# A minibinder against Regulator of G-protein signaling 1

The target is Regulator of G-protein signaling 1 from Neopterygii, possibly a single domain of it. Its site is mostly helical and joins residues from both ends of the chain in a hydrophobic patch with charged borders.

Target sequence: NIFSGLAGQIAFREFLKTEYSEENILFWLACEEYKKIKSTPKMISTANKIYTEFVQVEAPKQINIDCGTRENITKNISQPNINSFDNAQKMIYGLLARDCYPRFLKSEIYQSLLRR

Starting binder, 81 residues: MLTLAEARDQLMHILHEEDDFTAQPGVSLDEQIAHYESIYRQSEEALANISDAPEFAEYIEYFEELRDFAERKIDEVRARQ

Folding the sequences together gives this model.
């Protein structure tokens, strides 16, 4: 995926900060870590943190997902599972890859990374 | 203390060094250790000179990630020696 190298990932996060749209990549990264959780109590705690920070109506870092996707997560957040955010994560990845990443590759931040 | 512009410039410098390094073929284990020690030291120096004011929070996070990444890489390379 387009976020696998640390140097590139950090540069992209910095680009999104300058664009005031970093919530989407932060959510995506949080979901990647969430899927690695093996402890059920930690999974439930983390799911609620992701929901309150990124998903619920009026979340401080609300992500750009459609109403139906948000409602589905909301309906199931009382009994989350490891797949609770998968559809939202896929939607956000598509947004990042289709819109933000091509602009990043043309940005001064990325171009300065290529120069020596 | 670093300004926001200086913190960003230092971050980009470290990212450039890591990107350049990963593009190099045939790098010895000693060269790998030296590289990651340099990343570690630069990240630590940045953290030592950066304010804890809220506007610096993301730069602190980036430098901490780079430092921790460098430490893990050093450990991995030394395990192969």
């Amino acid at each position: 995926n387009i976020f696998s190298g640390l140097a590139g990932q950090i540069a992209f996060r910095e680009f999104l900060k300058t664009e005031y749209s970093e919530e989407n990549i932060l959510f995506w990264l949080a979901c990647e870590e969430y899927k690695k959780i093996k402890s059920t109590p930690k999974m439930i705690s983390t799911a609620n943190k992701i929901y309150t920070e990124f998903v619920q109506v009026e979340a401080p870092k609300q992500i750009n997902i459609d109403c139906g996707t948000r409602e589905n997560i909301t309906k199931n957040i009382s009994q989350p599972n490891i797949n609770s955010f998968d559809n939202a994560q896929k939607m956000i990845y598509g947004l990042l890859a289709r819109d933000c990443y091509p602009r990043f590759l043309k940005s001064e931040i990325y171009q300065s990374l290529l120069r020596r | 203390m670093l300004t926001l512009a200086e913190a960003r410039d230092q971050l980009m410098h470290i990212l450039h060094e890591e990107d350049d390094f990963t593009a190099q073929p045939g790098v010895s284990l000693d060269e790998q250790i030296a590289h990651y020690e340099s990343i570690y030291r630069q990240s630590e120096e940045a953290l030592a000179n950066i304010s804890d004011a809220p506007e610096f929070a993301e730069y602190i996070e980036y430098f901490e990630e780079l430092r921790d990444f460098a430490e893990r890489k050093i450990d991995e390379v030394r395990a192969r020696q």

The binder faces the site with helices 1 and 3. Every structure and binding outcome here comes from computation, with no experiment behind it. Target residues are marked as such, and all others belong to the binder.

## The charged rim

Trial 1 changes arginine 8 to tyrosine, glutamate 18 to phenylalanine, aspartate 20 to alanine and glutamate 65 to proline. Glu18 touches target Ala7, while Arg8, Asp20 and Glu65 form salt bridges with target Glu14, Arg116 and Arg13, respectively. The variant is predicted to be a compromised binder, with no reliable pose. Lost charge pairs or proline within helix 3 may be responsible.

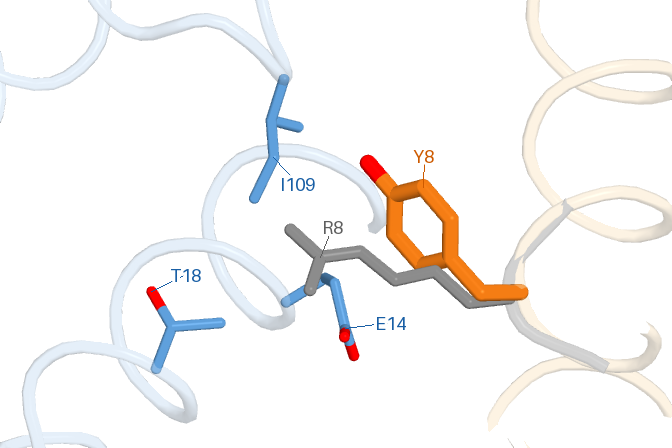
Arginine 8 (gray) to tyrosine (orange), overlaid on the earlier pose, with target Glu14, Thr18 and Ile109 in blue. Each close-up shows one of several predicted models, with close polar atoms joined by dashes; some don't hold up in repeat predictions, and the text doesn't count them.

Trial 2 changes arginine 8 to lysine and histidine 16 to tyrosine. Arg8 meets target Glu14 and Ile109, and His16 hydrogen-bonds to the target backbone at Leu113 and Arg115. The binder bearing both is expected to underperform the running best. Its placement is uncertain, perhaps because tyrosine cannot reproduce histidine's bonding geometry.

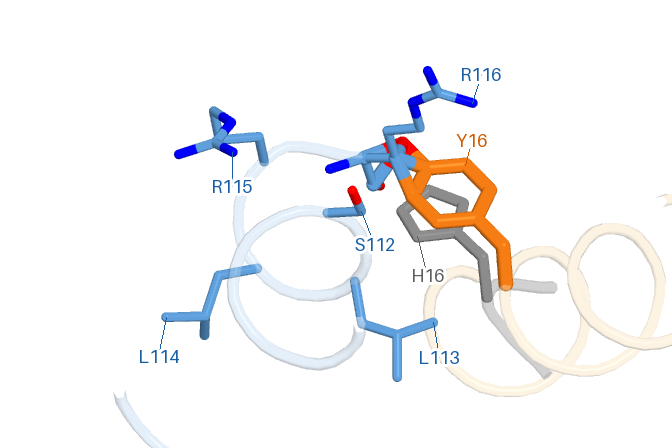
Histidine 16 to tyrosine, with target Leu113, Arg115 and Arg116.

Trial 3 changes glutamate 18 to leucine, aspartate 20 to valine, glutamate 58 to aspartate and glutamate 65 to methionine. Their target partners are Ala7, Arg116, Lys17 and Arg13, respectively. Following these changes, the modelled complex is about equally stable, so the start remains the running best. Asp58 keeps its salt bridge, while those at 20 and 65 disappear. New packing, including Leu18 on target Leu6 and Met65 on target Ile10, may compensate.

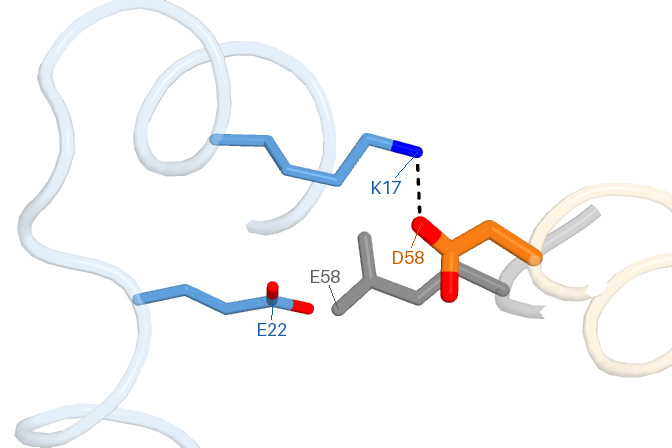
Glutamate 58 to aspartate, with target Lys17 and Glu22.

## The helix 1 face

Trial 4 changes arginine 8 to tyrosine, leucine 15 to histidine, histidine 16 to glutamate and phenylalanine 69 to aspartate. Arg8 and His16 hold the rim, Leu15 covers target Ala7, Ile10 and Ala11, and Phe69 meets target Leu6. In silico, this should lower affinity. No dependable pose emerges, plausibly because polar groups now face hydrophobic surface.

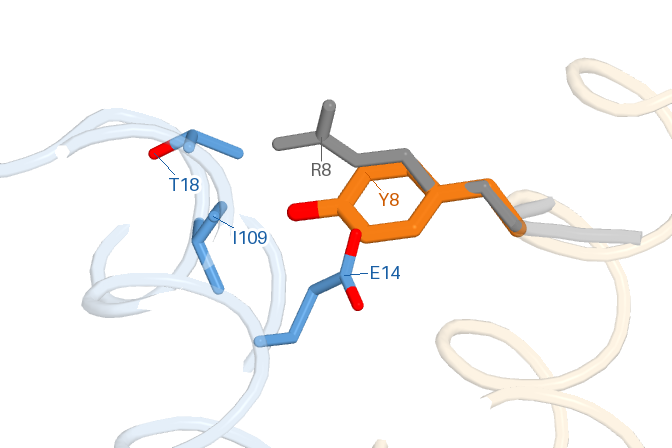
Arginine 8 to tyrosine, overlaid on the earlier pose, with target Glu14 and Ile109.

Trial 5 changes leucine 15 to tryptophan, histidine 16 to lysine, aspartate 19 to alanine and aspartate 20 to tryptophan. Leu15 sits on the central patch, and the others line target Leu113, Arg115 and Arg116. The variant is modelled as a weaker binder and cannot be placed reliably. Tryptophan may be too bulky at 15.

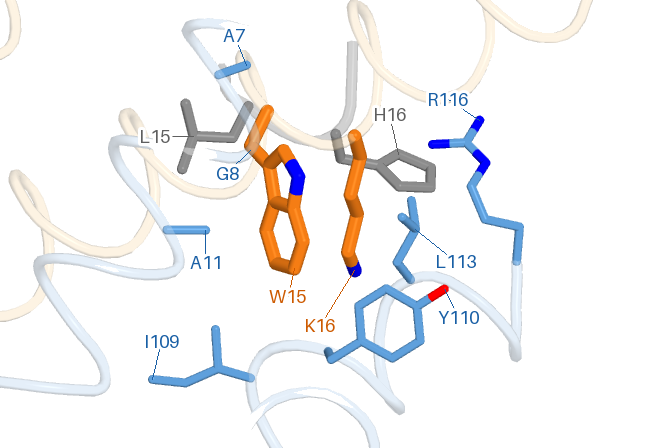
Leucine 15 to tryptophan and histidine 16 to lysine, with target Ala7, Ala11, Leu113 and Arg116.

Trial 6 changes leucine 11 to phenylalanine and glutamate 65 to phenylalanine. Leu11 rests on target Ile10, and Glu65 pairs with target Arg13. The binder bearing these rings is predicted to underperform the running best. Its pose is unresolved, and crowding around target Ile10 is one possible cause.

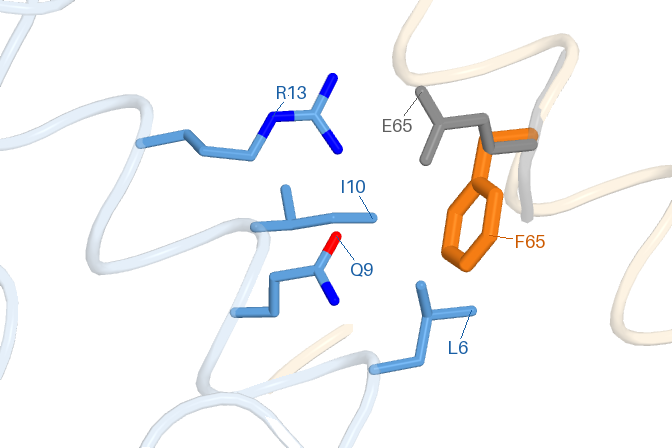
Glutamate 65 to phenylalanine, overlaid on the earlier pose, with target Ile10 and Arg13.

Trial 7 changes histidine 13 to glutamine and aspartate 19 to threonine. His13 has no steady partner, and Asp19 lies against target Leu113. Following both changes, the complex is predicted to be far more stable, and this becomes the running best. Thr19 keeps the same partner and Gln13 has none, so contacts alone do not explain the gain. Threonine, neutral and methyl-bearing, may suit a leucine neighbour better than a carboxylate does, but neither change is tested alone.

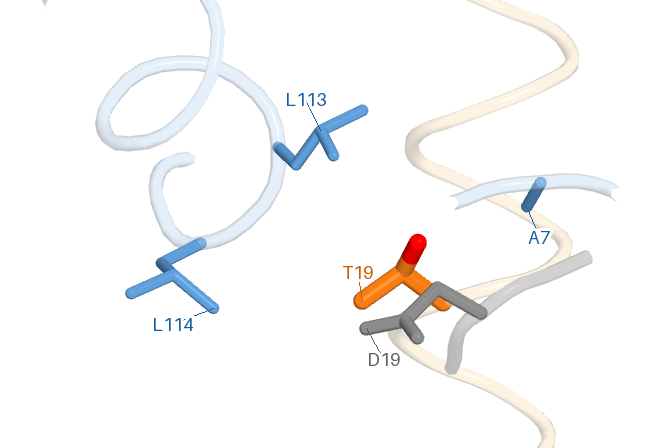
Aspartate 19 to threonine, with target Ala7, Leu113 and Leu114.

## Helices 1 and 3 around target Ile10 and Glu14

Trial 8 changes histidine 16 to tryptophan, glutamate 18 to isoleucine, glutamate 58 to arginine and tyrosine 59 to arginine. The originals meet the target's C-terminal backbone, Ala7, Lys17 and Glu14, respectively. In silico, this should lower affinity sharply. No clear pose forms. Arg58 may repel target Lys17, and Trp16 may fit poorly.

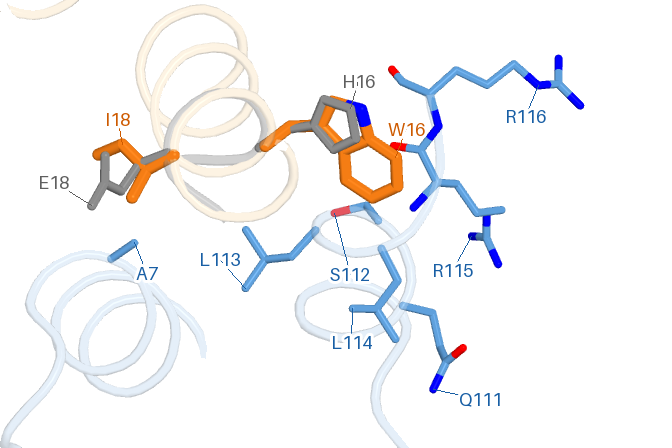
Histidine 16 to tryptophan and glutamate 18 to isoleucine, overlaid on the earlier pose, with target Ala7, Leu113 and Arg116.

Trial 9 changes arginine 8 to histidine, aspartate 20 to valine, isoleucine 60 to valine and tyrosine 62 to tryptophan. In the running best, Arg8 only grazes the target, Asp20 and Ile60 lack steady partners, and Tyr62 meets target Ile10, Arg13 and Glu14. The variant is predicted to be severely compromised. Trp62 retains those contacts, and Asp9 and Gln13 reach target Arg116. However, Tyr59 loses target Glu14, and Glu58 now sits close to that like charge. The larger ring may disturb its neighbours.

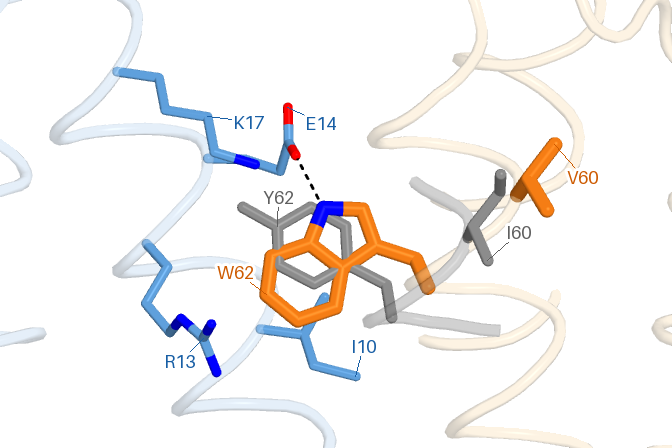
Tyrosine 62 to tryptophan and isoleucine 60 to valine, with target Ile10, Arg13 and Glu14.

Trial 10 changes histidine 16 to aspartate, threonine 19 to valine, glutamate 58 to tyrosine and glutamate 65 to glutamine. His16 and Thr19 engage target Leu113, and the glutamates pair with target Lys17 and Arg13. This binder is expected to fall far below the running best. Its position is uncertain, possibly reflecting lost salt bridges and backbone hydrogen bonds.

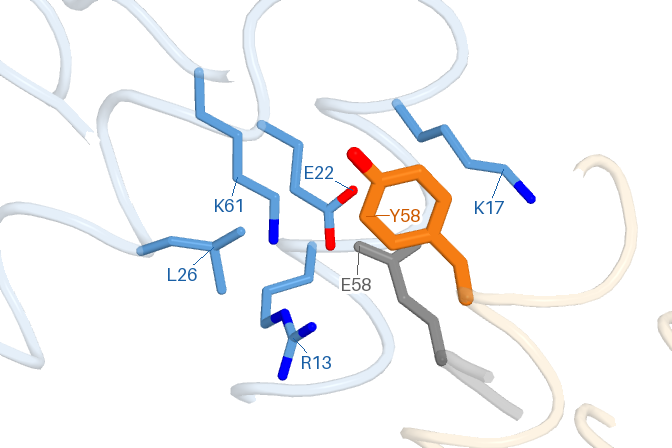
Glutamate 58 to tyrosine, with target Arg13, Lys17 and Glu22.

Trial 11 changes leucine 11 to isoleucine, leucine 15 to histidine, glutamate 58 to glutamine and glutamate 65 to valine. Both leucines touch target Ile10, and the glutamates pair with target Lys17 and Arg13. Following these changes, the modelled complex is much less stable, with no settled pose. As in trial 4, burying a polar histidine at 15 may be costly.

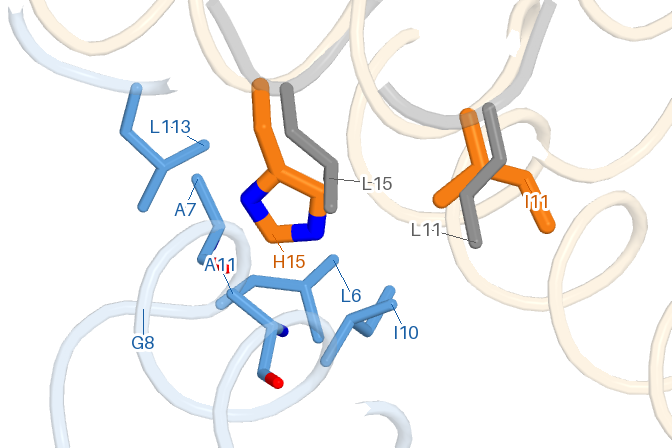
Leucine 15 to histidine and leucine 11 to isoleucine, overlaid on the earlier pose, with target Ala7, Ile10 and Leu113.

Trial 12 changes histidine 16 to glutamine, tyrosine 59 to arginine, glutamate 65 to aspartate and leucine 66 to phenylalanine. These contact the target's C-terminal backbone, Glu14, Arg13 and Ile10, respectively. In silico, affinity should drop steeply. Without a trustworthy pose the cause is unclear, though Asp65 has less reach and Phe66 needs more room.

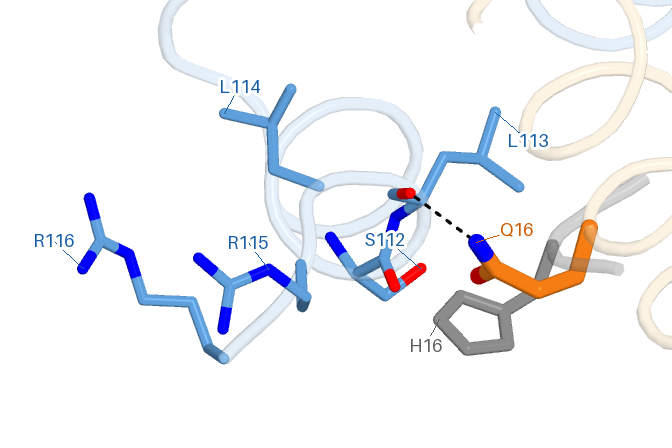
Histidine 16 to glutamine, with target Leu113, Arg115 and Arg116.

## The target Lys17 edge and the central patch

Trial 13 changes leucine 4 to glutamine, arginine 8 to histidine, glutamate 58 to aspartate and tyrosine 59 to isoleucine. Leu4 has no steady partner, Arg8 brushes the target, Glu58 pairs with target Lys17 near target Glu22, and Tyr59 hydrogen-bonds to target Glu14. The variant is predicted to be an improved binder and becomes the running best. Gln4 and Ile59 make no steady contact, and His8 makes little. Asp58 keeps the salt bridge while clearing target Glu22. Reduced repulsion might help here, although the same aspartate stays near that charge in trial 3.

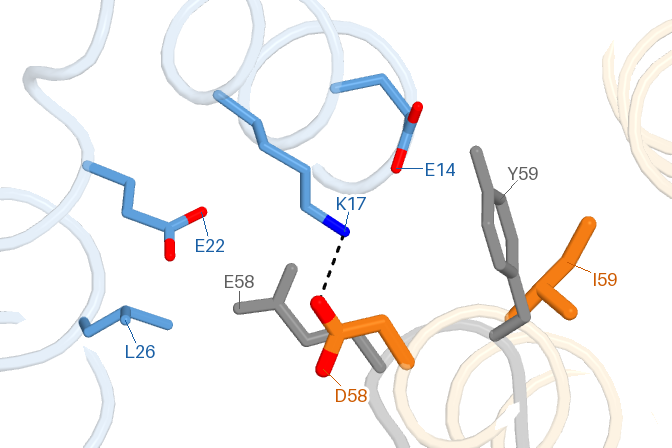
Glutamate 58 to aspartate and tyrosine 59 to isoleucine, with target Glu14, Lys17 and Glu22.

Trial 14 changes leucine 11 to isoleucine and leucine 66 to proline. Both leucines press against target Ile10. The binder bearing this pair is predicted to underperform the running best by a wide margin. It finds no reliable pose, plausibly because proline disrupts helix 3, though Ile11 may contribute.

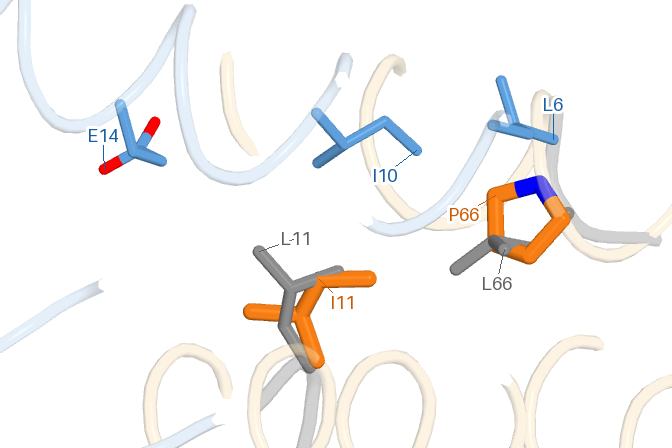
Leucine 11 to isoleucine and leucine 66 to proline, overlaid on the earlier pose, with target Leu6 and Ile10.

Trial 15 changes glutamate 18 to aspartate, tyrosine 62 to histidine, leucine 66 to arginine and phenylalanine 69 to arginine. Together the originals cover target Leu6, Ala7 and Ile10, with Tyr62 also bonding to target Glu14. Following these changes, the computed complex is far less stable and its arrangement uncertain. Arginines probably make poor partners for this nonpolar patch.

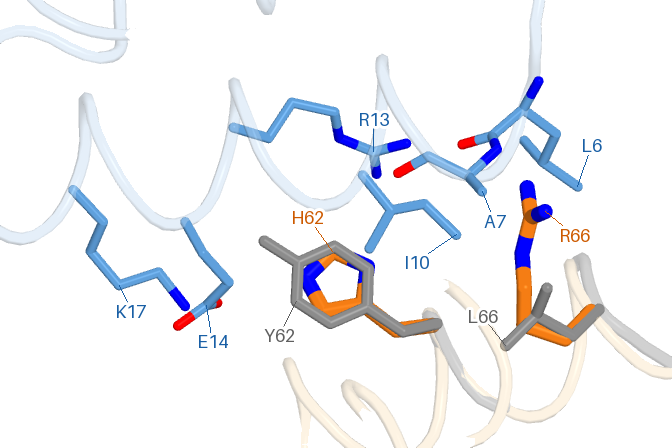
Tyrosine 62 to histidine and leucine 66 to arginine, overlaid on the earlier pose, with target Leu6, Ile10 and Glu14.

Trial 16 changes histidine 8 to arginine, aspartate 20 to valine, aspartate 58 to threonine and isoleucine 59 to tyrosine. Of these, only Asp58 has a firm partner, target Lys17. In silico, the set should raise affinity, and it becomes the running best. Arg8 rests on target Ile109, Thr58 hydrogen-bonds to target Lys17, and Tyr59 regains target Glu14, while Val20 has no steady contact. Met12 adds target Ser112, and Tyr62 bonds to the backbone of target Glu14. The gain may be shared among these contacts.

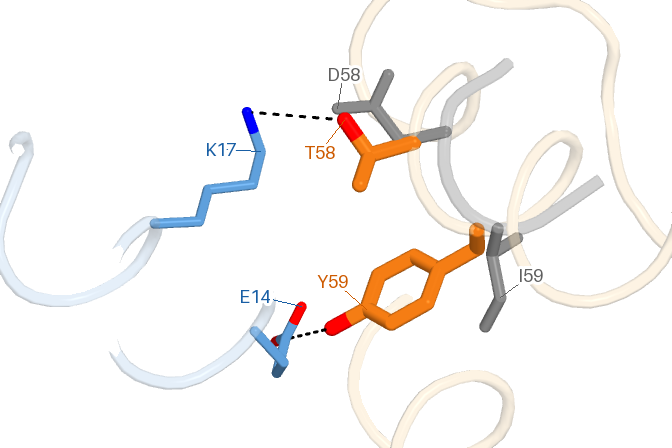
Aspartate 58 to threonine and isoleucine 59 to tyrosine, with target Glu14 and Lys17.

Trial 17 changes leucine 15 to isoleucine, glutamate 18 to isoleucine, tyrosine 62 to asparagine and glutamate 65 to threonine. Leu15 and Tyr62 share target Ile10, Glu18 touches target Ala7, and Glu65 pairs with target Arg13. The variant is modelled as a much poorer binder, with no clear placement. Asparagine likely cannot fill the ring's space, and isoleucine's early branch may fit badly at 15.

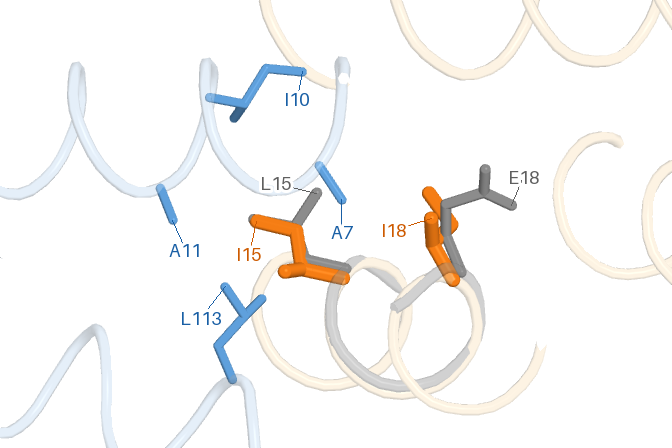
Leucine 15 to isoleucine and glutamate 18 to isoleucine, overlaid on the earlier pose, with target Ala7, Ile10 and Leu113.

Trial 18 changes leucine 15 to valine and threonine 58 to aspartate. Leu15 spans target Ala7, Ile10, Ala11 and Leu113, and Thr58 bonds to target Lys17. The binder bearing both is expected to underperform the running best. Val15 misses target Ala11, and Asp58 restores the salt bridge but lies near target Glu22. His16 and Leu66 gain contacts, while Arg8 and Met12 lose target Ile109. Looser packing and repulsion may both contribute.

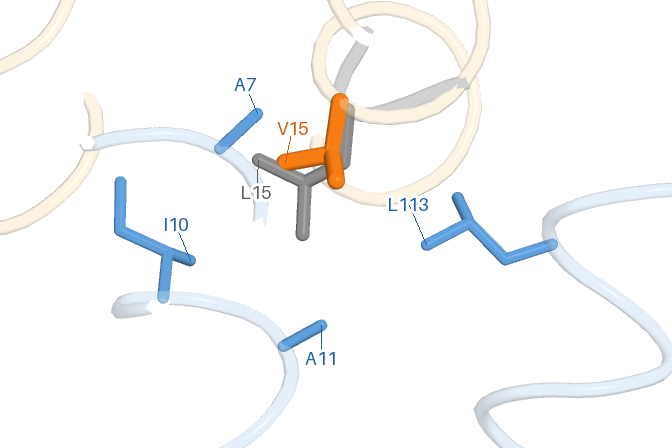
Leucine 15 to valine, with target Ala7, Ile10, Ala11 and Leu113.

Trial 19 changes aspartate 9 to threonine, tyrosine 59 to tryptophan, tyrosine 62 to phenylalanine and leucine 66 to phenylalanine. Asp9 pairs with target Arg116, both tyrosines hydrogen-bond to target Glu14, and Leu66 touches target Ile10. Following these changes, the complex is predicted to be far less stable, with no dependable pose. Lost hydroxyls, a lost charge and added bulk are all plausible causes.

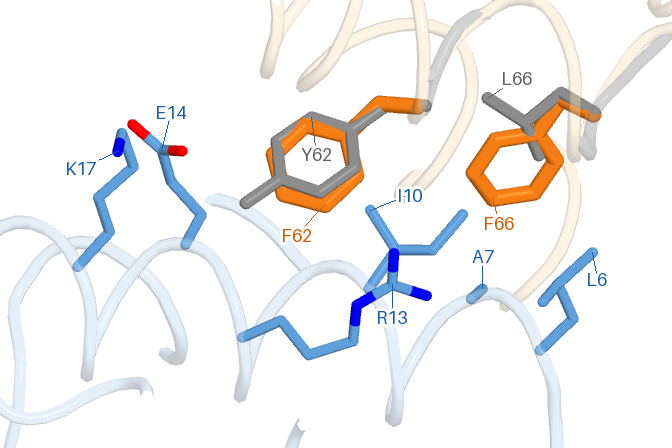
Tyrosine 62 to phenylalanine and leucine 66 to phenylalanine, overlaid on the earlier pose, with target Ile10, Arg13 and Glu14.

## The whole interface

The overall best design comes from trial 16: MLTQAEARDQLMQILHEETVFTAQPGVSLDEQIAHYESIYRQSEEALANISDAPEFATYIEYFEELRDFAERKIDEVRARQ

It carries Gln4, Gln13, Thr19, Val20 and Thr58 in place of the starting residues. Its interface is confidently modelled, and its predicted binding is far better than that of the start.

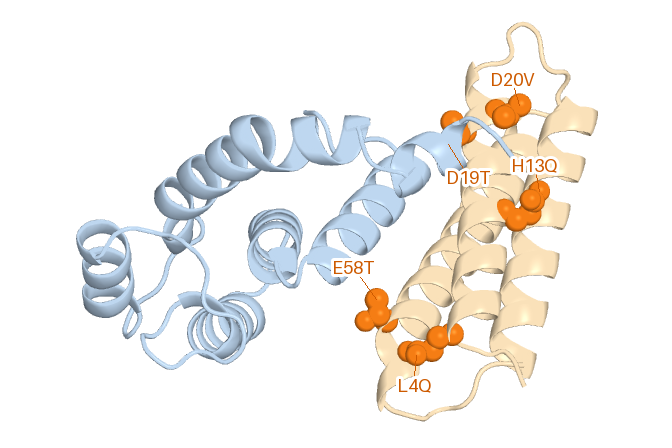
The final complex, with the target pale blue, the binder pale orange and side chains that differ from the start as orange spheres.

The predictions favor a closely fitted hydrophobic centre: Leu15 across target Ala7, Ile10, Ala11 and Leu113, Leu11 and Leu66 on target Ile10, Phe69 on target Leu6, and Met12 on target Ile109, Ser112 and Leu113. At the target's C-terminal end, they favor His16 bonding to the backbone, a small neutral Thr19 beside target Leu113, and polar Asp9 and Gln13 facing target Arg116.

On helix 3, the preferred design uses Tyr62 both to pack and to hydrogen-bond with target Glu14, supported by the more replaceable Tyr59. Glu65 pairs with target Arg13, and neutral Thr58 engages target Lys17 without bringing a like charge toward target Glu22.

Because every trial combines changes, these preferences remain inferences. The predictions favor avoiding proline in helix 3, polar or oversized side chains in the hydrophobic centre, shorter or differently branched residues at 15, and replacements for His16 or Tyr62.